# Shaping a minibinder against HisH

How can a small helical protein grip a surface that offers broad aromatic rings in one place and mostly tiny side chains in another? That is the problem posed by this site on HisH, a subunit of imidazole glycerol phosphate synthase from Synechococcus sp.

Target sequence: MGLNLGVIDYGMGNLHSVGKALERLGEQAVLVQGPEDLKSVDALILPGVGSFDPAIENLRATGLIPHLKDWGNNNRPLLGICLGLQLLFERSDEGSKDGLGLFQGAVERLQSHPNERIPHMGWAPLTVERNCPLLHSDDPTPWVYFVHSYAAVPLNSSVLAATAAYGNAAVTAMVWSGRIGACQFHPEKSSAAGEAMLKRWLHWLHQGAEPVH

Starting minibinder, 64 residues: PSEELLQDFREVVIQMVKKYGGDLAVLEKAYQQMMAQWLTVFGQDPELERRFNQIYEEVKAEYQ

Predicted starting complex, target first:
């Protein structure tokens, strides 16, 4: 029949905005609040706003952590959003708890720059580093909405799918490996570009979610 | 087409003018590409296109 989407609800989320974005695209997602809710789910969204350690603590309380690690080990479709991207890494300088470790590397505080704010907040264009299910290099340059004080630094640059300029450097905007990916920005709040990305991701899922290497 | 949509569009245009305003040819190309994407997603409505172009001219005037 159709694709069964799950949105992980661990109490740290902007679930309403994500749900509305999916509804505009003709999809309805179930809330995943514990392991039993995963039984019928084909693809997961791990959203989040707030601080790293409280998010990990809340996620642990759901009982989902070992199941999410298994999901990643089995290369099942997963999209992290904002804090959800950061939780997929091994650790964050923001806190002391271990992340899910689906991506190697750590989350680091943004560097101070005279012409940039912390948090990095507002609309910025992406640079595509390689194609992925959210974005292709021949798409119109997407302008997306950021709000973050920390950014992932992947150990292996081959997972880096998109970056954004920040001062004299680039910060990670999007990572992808196999069927697992994430964005630091908020596609559900990024208007036309965000909707186009989510639509592309949903299309990729409906086509069988061929792994990206 | 809501007031929220138009406000988001204005915010993007403001940042675009700040980033590319030193080269009018680059700015115009970036604007036309972005506007075309938004019209594709939200509809090829001539009135919406007019409102987008009006925002663009207002922001250019304000931020130049």
């Amino acid at each position: 029949m159709g694709l069964n989407l799950g949105v992980i609800d661990y109490g740290m989320g902007n679930l309403h905005s994500v749900g509305k974005a999916l509804e505009r695209l003709g999809e309805q997602a179930v809330l995943v609040q514990g392991p039993e809710d995963l039984k019928s789910v084909d693809a997961l969204i791990l959203p989040g706003v707030g601080s790293f350690d409280p998010a990990i603590e809340n996620l642990r309380a759901t009982g989902l952590i070992p199941h999410l690690k298994d999901w990643g080990n089995n290369n099942r479709p997963l999209l992290g959003i904002c804090l959800g991207l950061q939780l997929l890494f091994e650790r964050s300088d923001e806190g002391s708890k271990d992340g899910l470790g689906l991506f190697q590397g750590a989350v680091e505080r943004l560097q101070s720059h005279p012409n940039e704010r912390i948090p990095h907040m507002g609309w910025a264009p992406l640079t595509v580093e390689r194609n992925c299910p959210l974005l292709h290099s021949d798409d119109p340059t997407p302008w997306v909405y950021f709000v973050h004080s920390y950014a992932a630094v992947p150990l292996n640059s081959s997972v880096l799918a998109a970056t954004a300029a920040y001062g004299n450097a680039a910060v990670t905007a999007m990572v992808w490996s196999g069927r697992i990916g994430a964005c630091q920005f908020h596609p559900e709040k990024s208007s036309a570009a965000g909707e186009a990305m989510l639509k592309r991701w949903l299309h990729w899922l409906h086509q069988g979610a061929e792994p990206v290497h | 087409p809501s007031e929220e949509l138009l406000q988001d569009f204005r915010e993007v245009v403001i940042q675009m003018v700040k980033k590319y305003g030193g080269d009018l040819a680059v700015l115009e190309k970036a604007y036309q590409q972005m506007m075309a994407q938004w019209l594709t997603v939200f509809g090829q409505d001539p009135e919406l296109e007019r409102r987008f172009n009006q925002i663009y001219e207002e922001v250019k005037a304000e931020y130049q």

The target's strands present Trp123, Pro125 and Trp143, which meet the binder's first helix. The second helix meets the target's loop residues Pro140 and Ser191 and a helix bearing Ala192, Ala193 and Glu195. All structures and binding effects here come from computation rather than measurement. Each trial modifies the current lead, the best design so far, and is judged against it.

Trial 1. Problem: What does Phe42Leu do in the binder's second helix? Solution: It is predicted to be advantageous, and the variant becomes the current lead. Phenylalanine rests against the target's Ser191 and Ala192, whereas leucine only grazes Ala192, and binder Gln33 loses touch with target Pro140. These thinner contacts do not explain the gain.

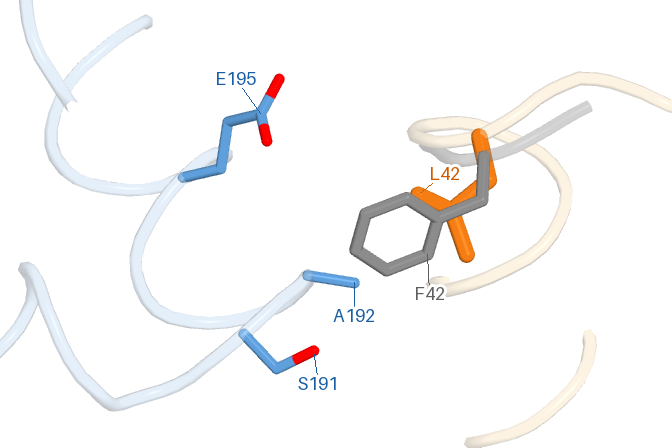
Phe42Leu near Ser191, Ala192 and Glu195, with the old side chain gray, the new one orange and target residues blue. These views use one predicted model apiece and draw its polar contacts as dashes; the text goes by what most predictions agree on, which may be fewer bonds.

Trial 2. Problem: How does Met16Ile fare in the first helix? Solution: It is computed to be highly unfavorable. Methionine lies against the target's Trp143, and with isoleucine the binder has no reliable placement. A shorter, branched side chain may be unable to follow the ring as flexible methionine does.

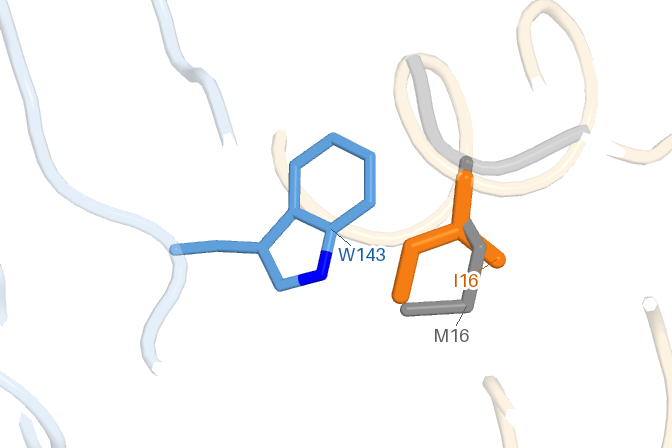
Met16Ile beside target Trp143, with the variant overlaid on the earlier pose.

Trial 3. Problem: What happens with Val41Leu in the second helix? Solution: The modelled interaction gets much weaker. Valine nestles against the target's Ala192 and Glu195, while leucine yields no convincing complex. Both are hydrophobic, so the difficulty probably lies in length or branching.

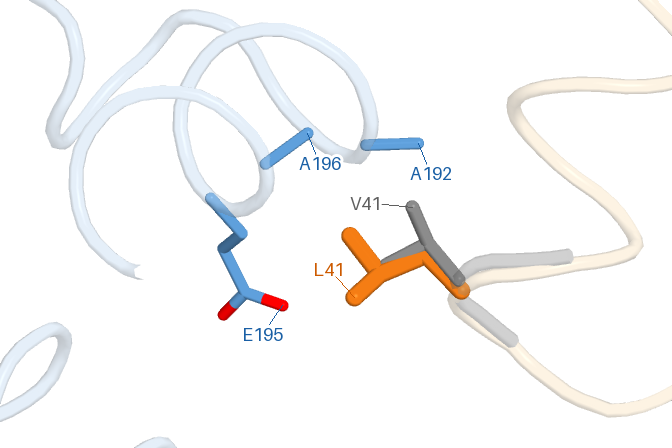
Val41Leu with target Ala192, Glu195 and Ala196.

Trial 4. Problem: What comes of exchanging aromatic rings in the second helix with Trp38Tyr? Solution: The change is predicted to be very damaging. Tryptophan covers the target's Ser191 and Ala192, but tyrosine leaves the binding arrangement uncertain. Being aromatic is apparently not enough here.

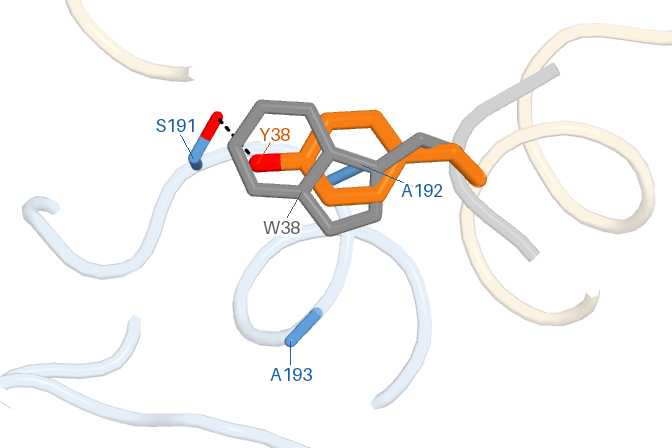
Trp38Tyr with target Ser191, Ala192 and Ala193.

Trial 5. Problem: What if the binder takes a smaller side chain, with Val41Ala? Solution: This variant is expected to be a far weaker binder, and it cannot be placed with confidence. Alanine lacks two of valine's carbons, which plausibly fill the space against the target's Ala192 and Glu195.

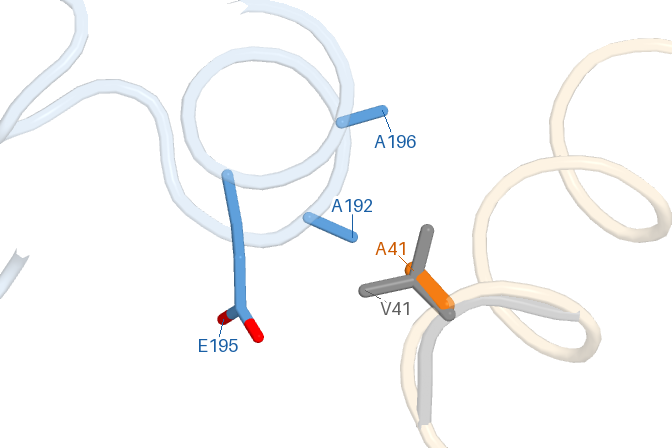
Val41Ala overlaid on the earlier pose, near target Ala192, Glu195 and Ala196.

Trial 6. Problem: How do Tyr20Ile, Trp38Met and Val41Tyr act together? Solution: They are computed to be strongly unfavorable. The binder gives up Tyr20's ring against target Trp143, plus two side chains covering the target's Ser191, Ala192 and Glu195. No dependable pose emerges, and the blame cannot be divided among the changes.

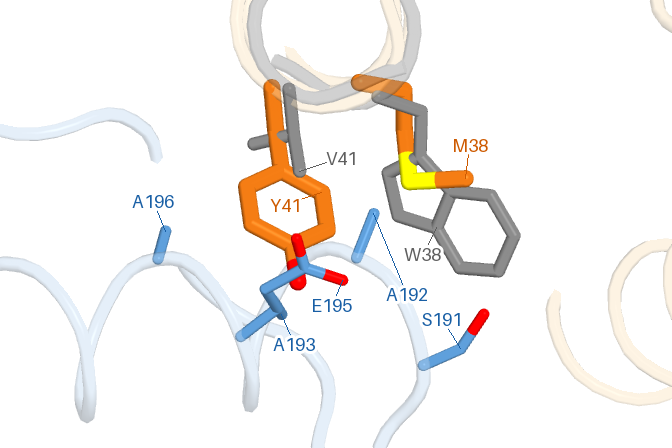
Val41Tyr and Trp38Met overlaid on the earlier pose, near target Ser191, Ala192 and Glu195.

Trial 7. Problem: What does Val12Ile do in the first helix? Solution: The modelled interaction gets stronger, and Ile12 joins Leu42 in the current lead. Like valine, isoleucine touches the target's Trp123 and Trp143, and its extra carbon may fit those rings more snugly. Binder Asp8 also gains a hydrogen bond to target Ser191.

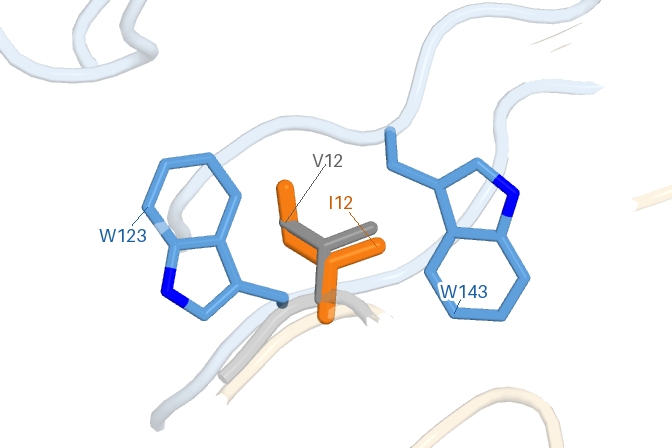
Val12Ile with target Trp123 and Trp143.

Trial 8. Problem: With Ile12 in place, how does the reversal Leu42Phe fare? Solution: It is predicted to be harmful. Leucine has no consistent target contact, and phenylalanine reaches the target's Ala192, but the hydrogen bond from binder Asp8 to target Ser191 disappears. In this setting, that loss may outweigh the added packing.

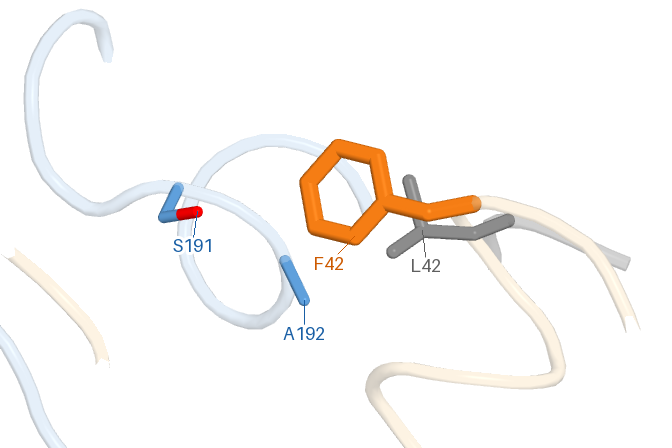
Leu42Phe with target Ser191 and Ala192.

Trial 9. Problem: What does Val41Ala do now that the binder carries Ile12? Solution: Once more, the modelled interaction gets much weaker. Valine's fit against the target's Ala192 and Glu195 gives way to an uncertain complex, suggesting that Ile12 cannot compensate for the missing bulk.

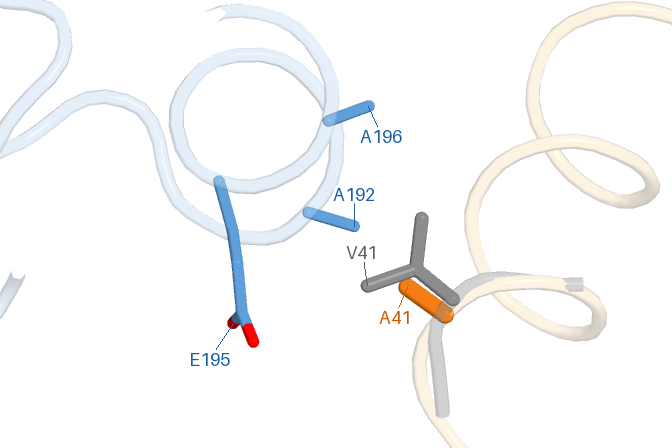
Val41Ala superimposed on the earlier pose, beside target Ala192, Glu195 and Ala196.

Trial 10. Problem: What follows from Trp38His, which brings a smaller, more polar ring? Solution: The change is computed to be very unfavorable. Histidine keeps tryptophan's contact with target Ala192 and forms a hydrogen bond to target Ser191. However, the binder shifts, and its Asp8 loses its own bond to that serine. A new hydrogen bond need not be a net gain.

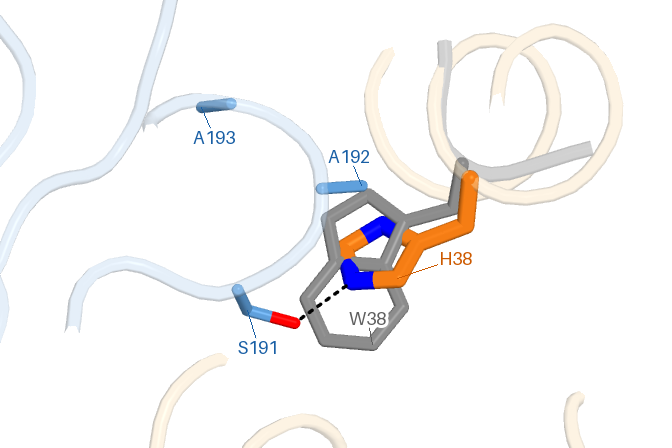
Trp38His with target Ser191, Ala192 and Ala193.

Trial 11. Problem: How does the binder respond to Ile12Val, Lys19Tyr and Val41Glu? Solution: The set is predicted to be severely damaging, with no trustworthy pose. It shortens the side chain touching both target tryptophans, replaces the lysine on target Pro125, and puts an acid where valine meets target Glu195. Charge repulsion is plausible, though this trial does not isolate it.

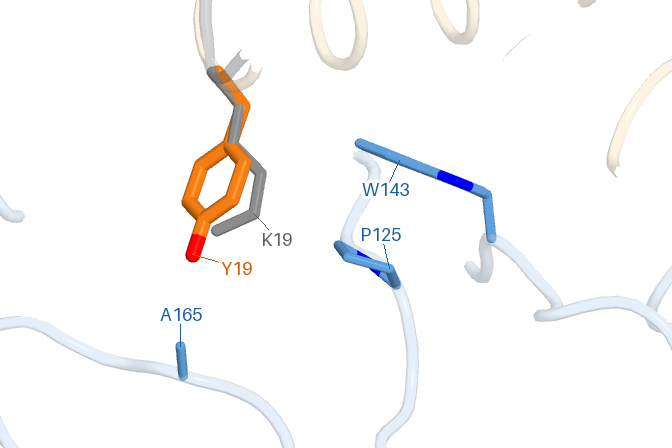
Lys19Tyr overlaid on the earlier pose, near target Pro125, Trp143 and Ala165.

Trial 12. Problem: What about Gln15Glu, Trp38His and Arg51Lys together? Solution: The variant is expected to be a much weaker binder, and its placement is unresolved. In the current lead, Gln15 only brushes the target's tryptophans, and Arg51 in the third helix makes no lasting target contact. Losing Trp38's cover of target Ser191 and Ala192 could be enough, given trial 10.

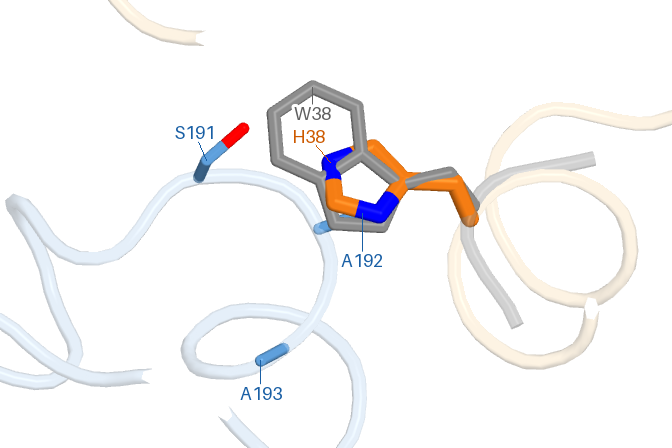
Trp38His beside target Ser191, Ala192 and Ala193.

Trial 13. Problem: What do Met34Leu, Trp38His and Leu42Phe do together in the second helix? Solution: They are predicted to be highly advantageous, and all three enter the current lead. His38 hydrogen-bonds to target Ser191 and touches Ala192, while Phe42 lies against both. Leu34 has no stable target contact, where methionine skimmed target Trp143. Binder Asp8 loses its bond to Ser191, but binder Lys19 now reaches Trp143, and binder Gln33 meets target Pro140 and hydrogen-bonds to the backbone of target Thr141. Since His38 and Phe42 each lose ground alone, the changes appear to depend on one another, perhaps by letting the helix settle differently.

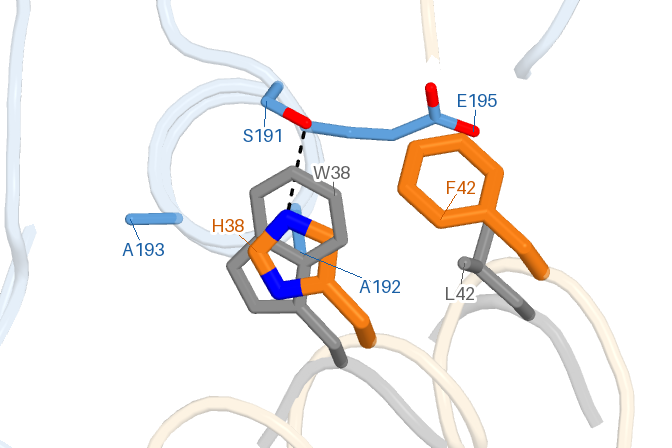
Trp38His and Leu42Phe with target Ser191, Ala192, Ala193 and Glu195.

Trial 14. Problem: What is the effect of Leu5Thr, Met16Tyr and His38Gln? Solution: The modelled interaction gets far weaker, leaving no clear binding arrangement. Beforehand, binder Leu5 grazes target Ser191, Met16 leans on target Trp143, and His38 bonds to Ser191. Glutamine can also form hydrogen bonds but lacks histidine's rigid ring, although any of the three changes could be responsible.

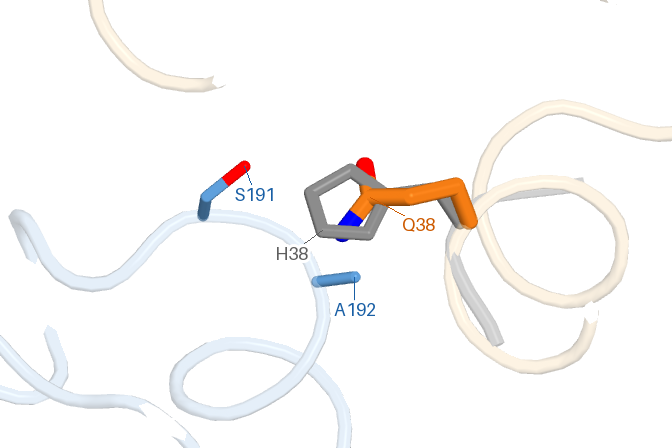
His38Gln overlaid on the earlier pose, near target Ser191 and Ala192.

Trial 15. Problem: How do Lys19Phe, Val41Tyr and Phe42Val fare? Solution: They are predicted to be very harmful, and no credible complex results. Rings replace the lysine along the target's Pro125 and Trp143 and the valine against its Ala192 and Glu195, while the ring over its Ser191 is removed. The redistributed bulk probably fits poorly, but no single change can be blamed.

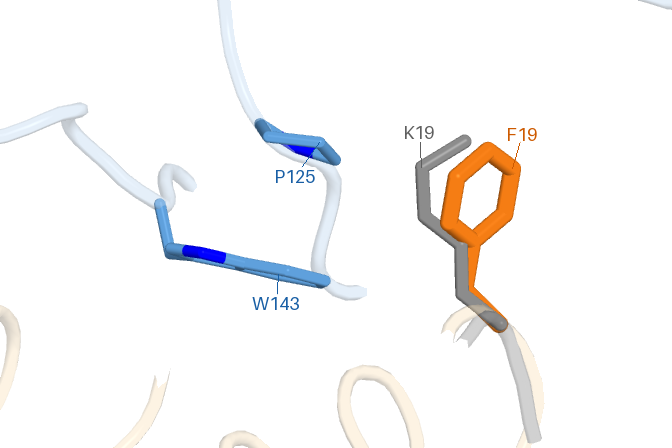
Lys19Phe overlaid on the earlier pose, near target Pro125 and Trp143.

Trial 16. Problem: What does Gln37Ala do in the second helix? Solution: It is computed to be strongly unfavorable. Glutamine spans the target's Pro140, Ala192 and Ala193, whereas alanine just brushes target Trp123 in a shifted pose. Binder Lys19 loses target Trp143, and binder Gln33 loses target Pro140 and Thr141. Gln37 thus seems to brace the wider interface.

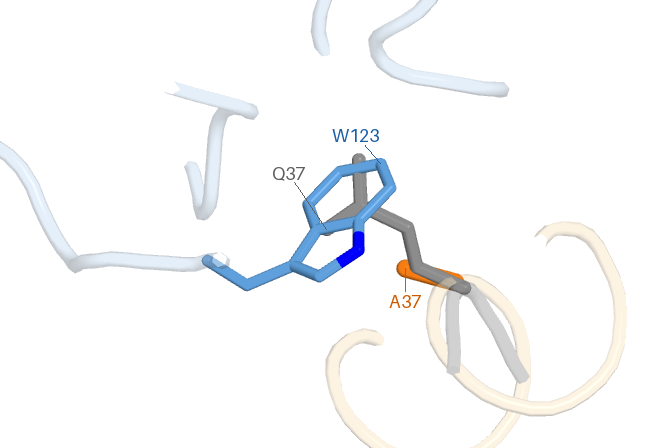
Gln37Ala near target Trp123, with the old binder overlaid on the new pose.

The best design overall comes from trial 13 and is expected to be a far stronger binder than the start. It carries Val12Ile, Met34Leu and Trp38His, with position 42 back at phenylalanine.

Final sequence: PSEELLQDFREIVIQMVKKYGGDLAVLEKAYQQLMAQHLTVFGQDPELERRFNQIYEEVKAEYQ

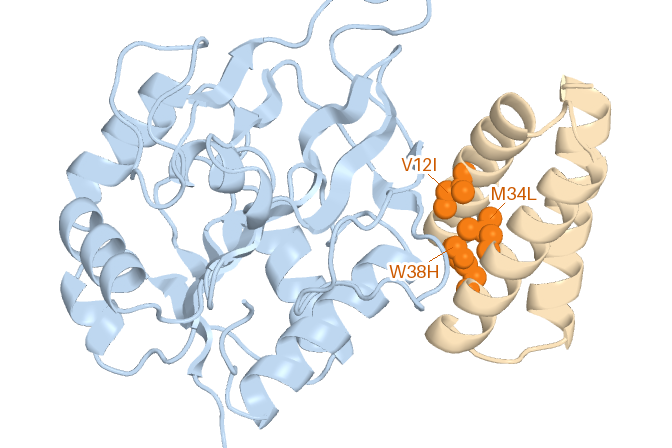
The final complex, with the target pale blue, the binder pale orange and side chains that differ from the start as orange spheres.

So what does this target want? On the binder's first helix, the predictions favor nonpolar packing around the target's tryptophans: isoleucine at 12 against both, with flexible Met16 and aromatic Tyr20 on Trp143. Binder Lys19 lies along target Pro125 and Trp143, while Asp8 touches target Trp123 and Glu11 hydrogen-bonds to it.

On the second helix, they favor glutamines at 33 and 37 reaching the target's Pro140 loop, and compact valine at 41 against its Ala192 and Glu195. Over target Ser191, they prefer hydrogen-bonding His38 and aromatic Phe42 as a package with Leu34. They argue against introducing His38 or Phe42 alone, placing isoleucine at 16 or tyrosine at 38, trimming Gln37 to alanine, and making Val41 either larger or smaller.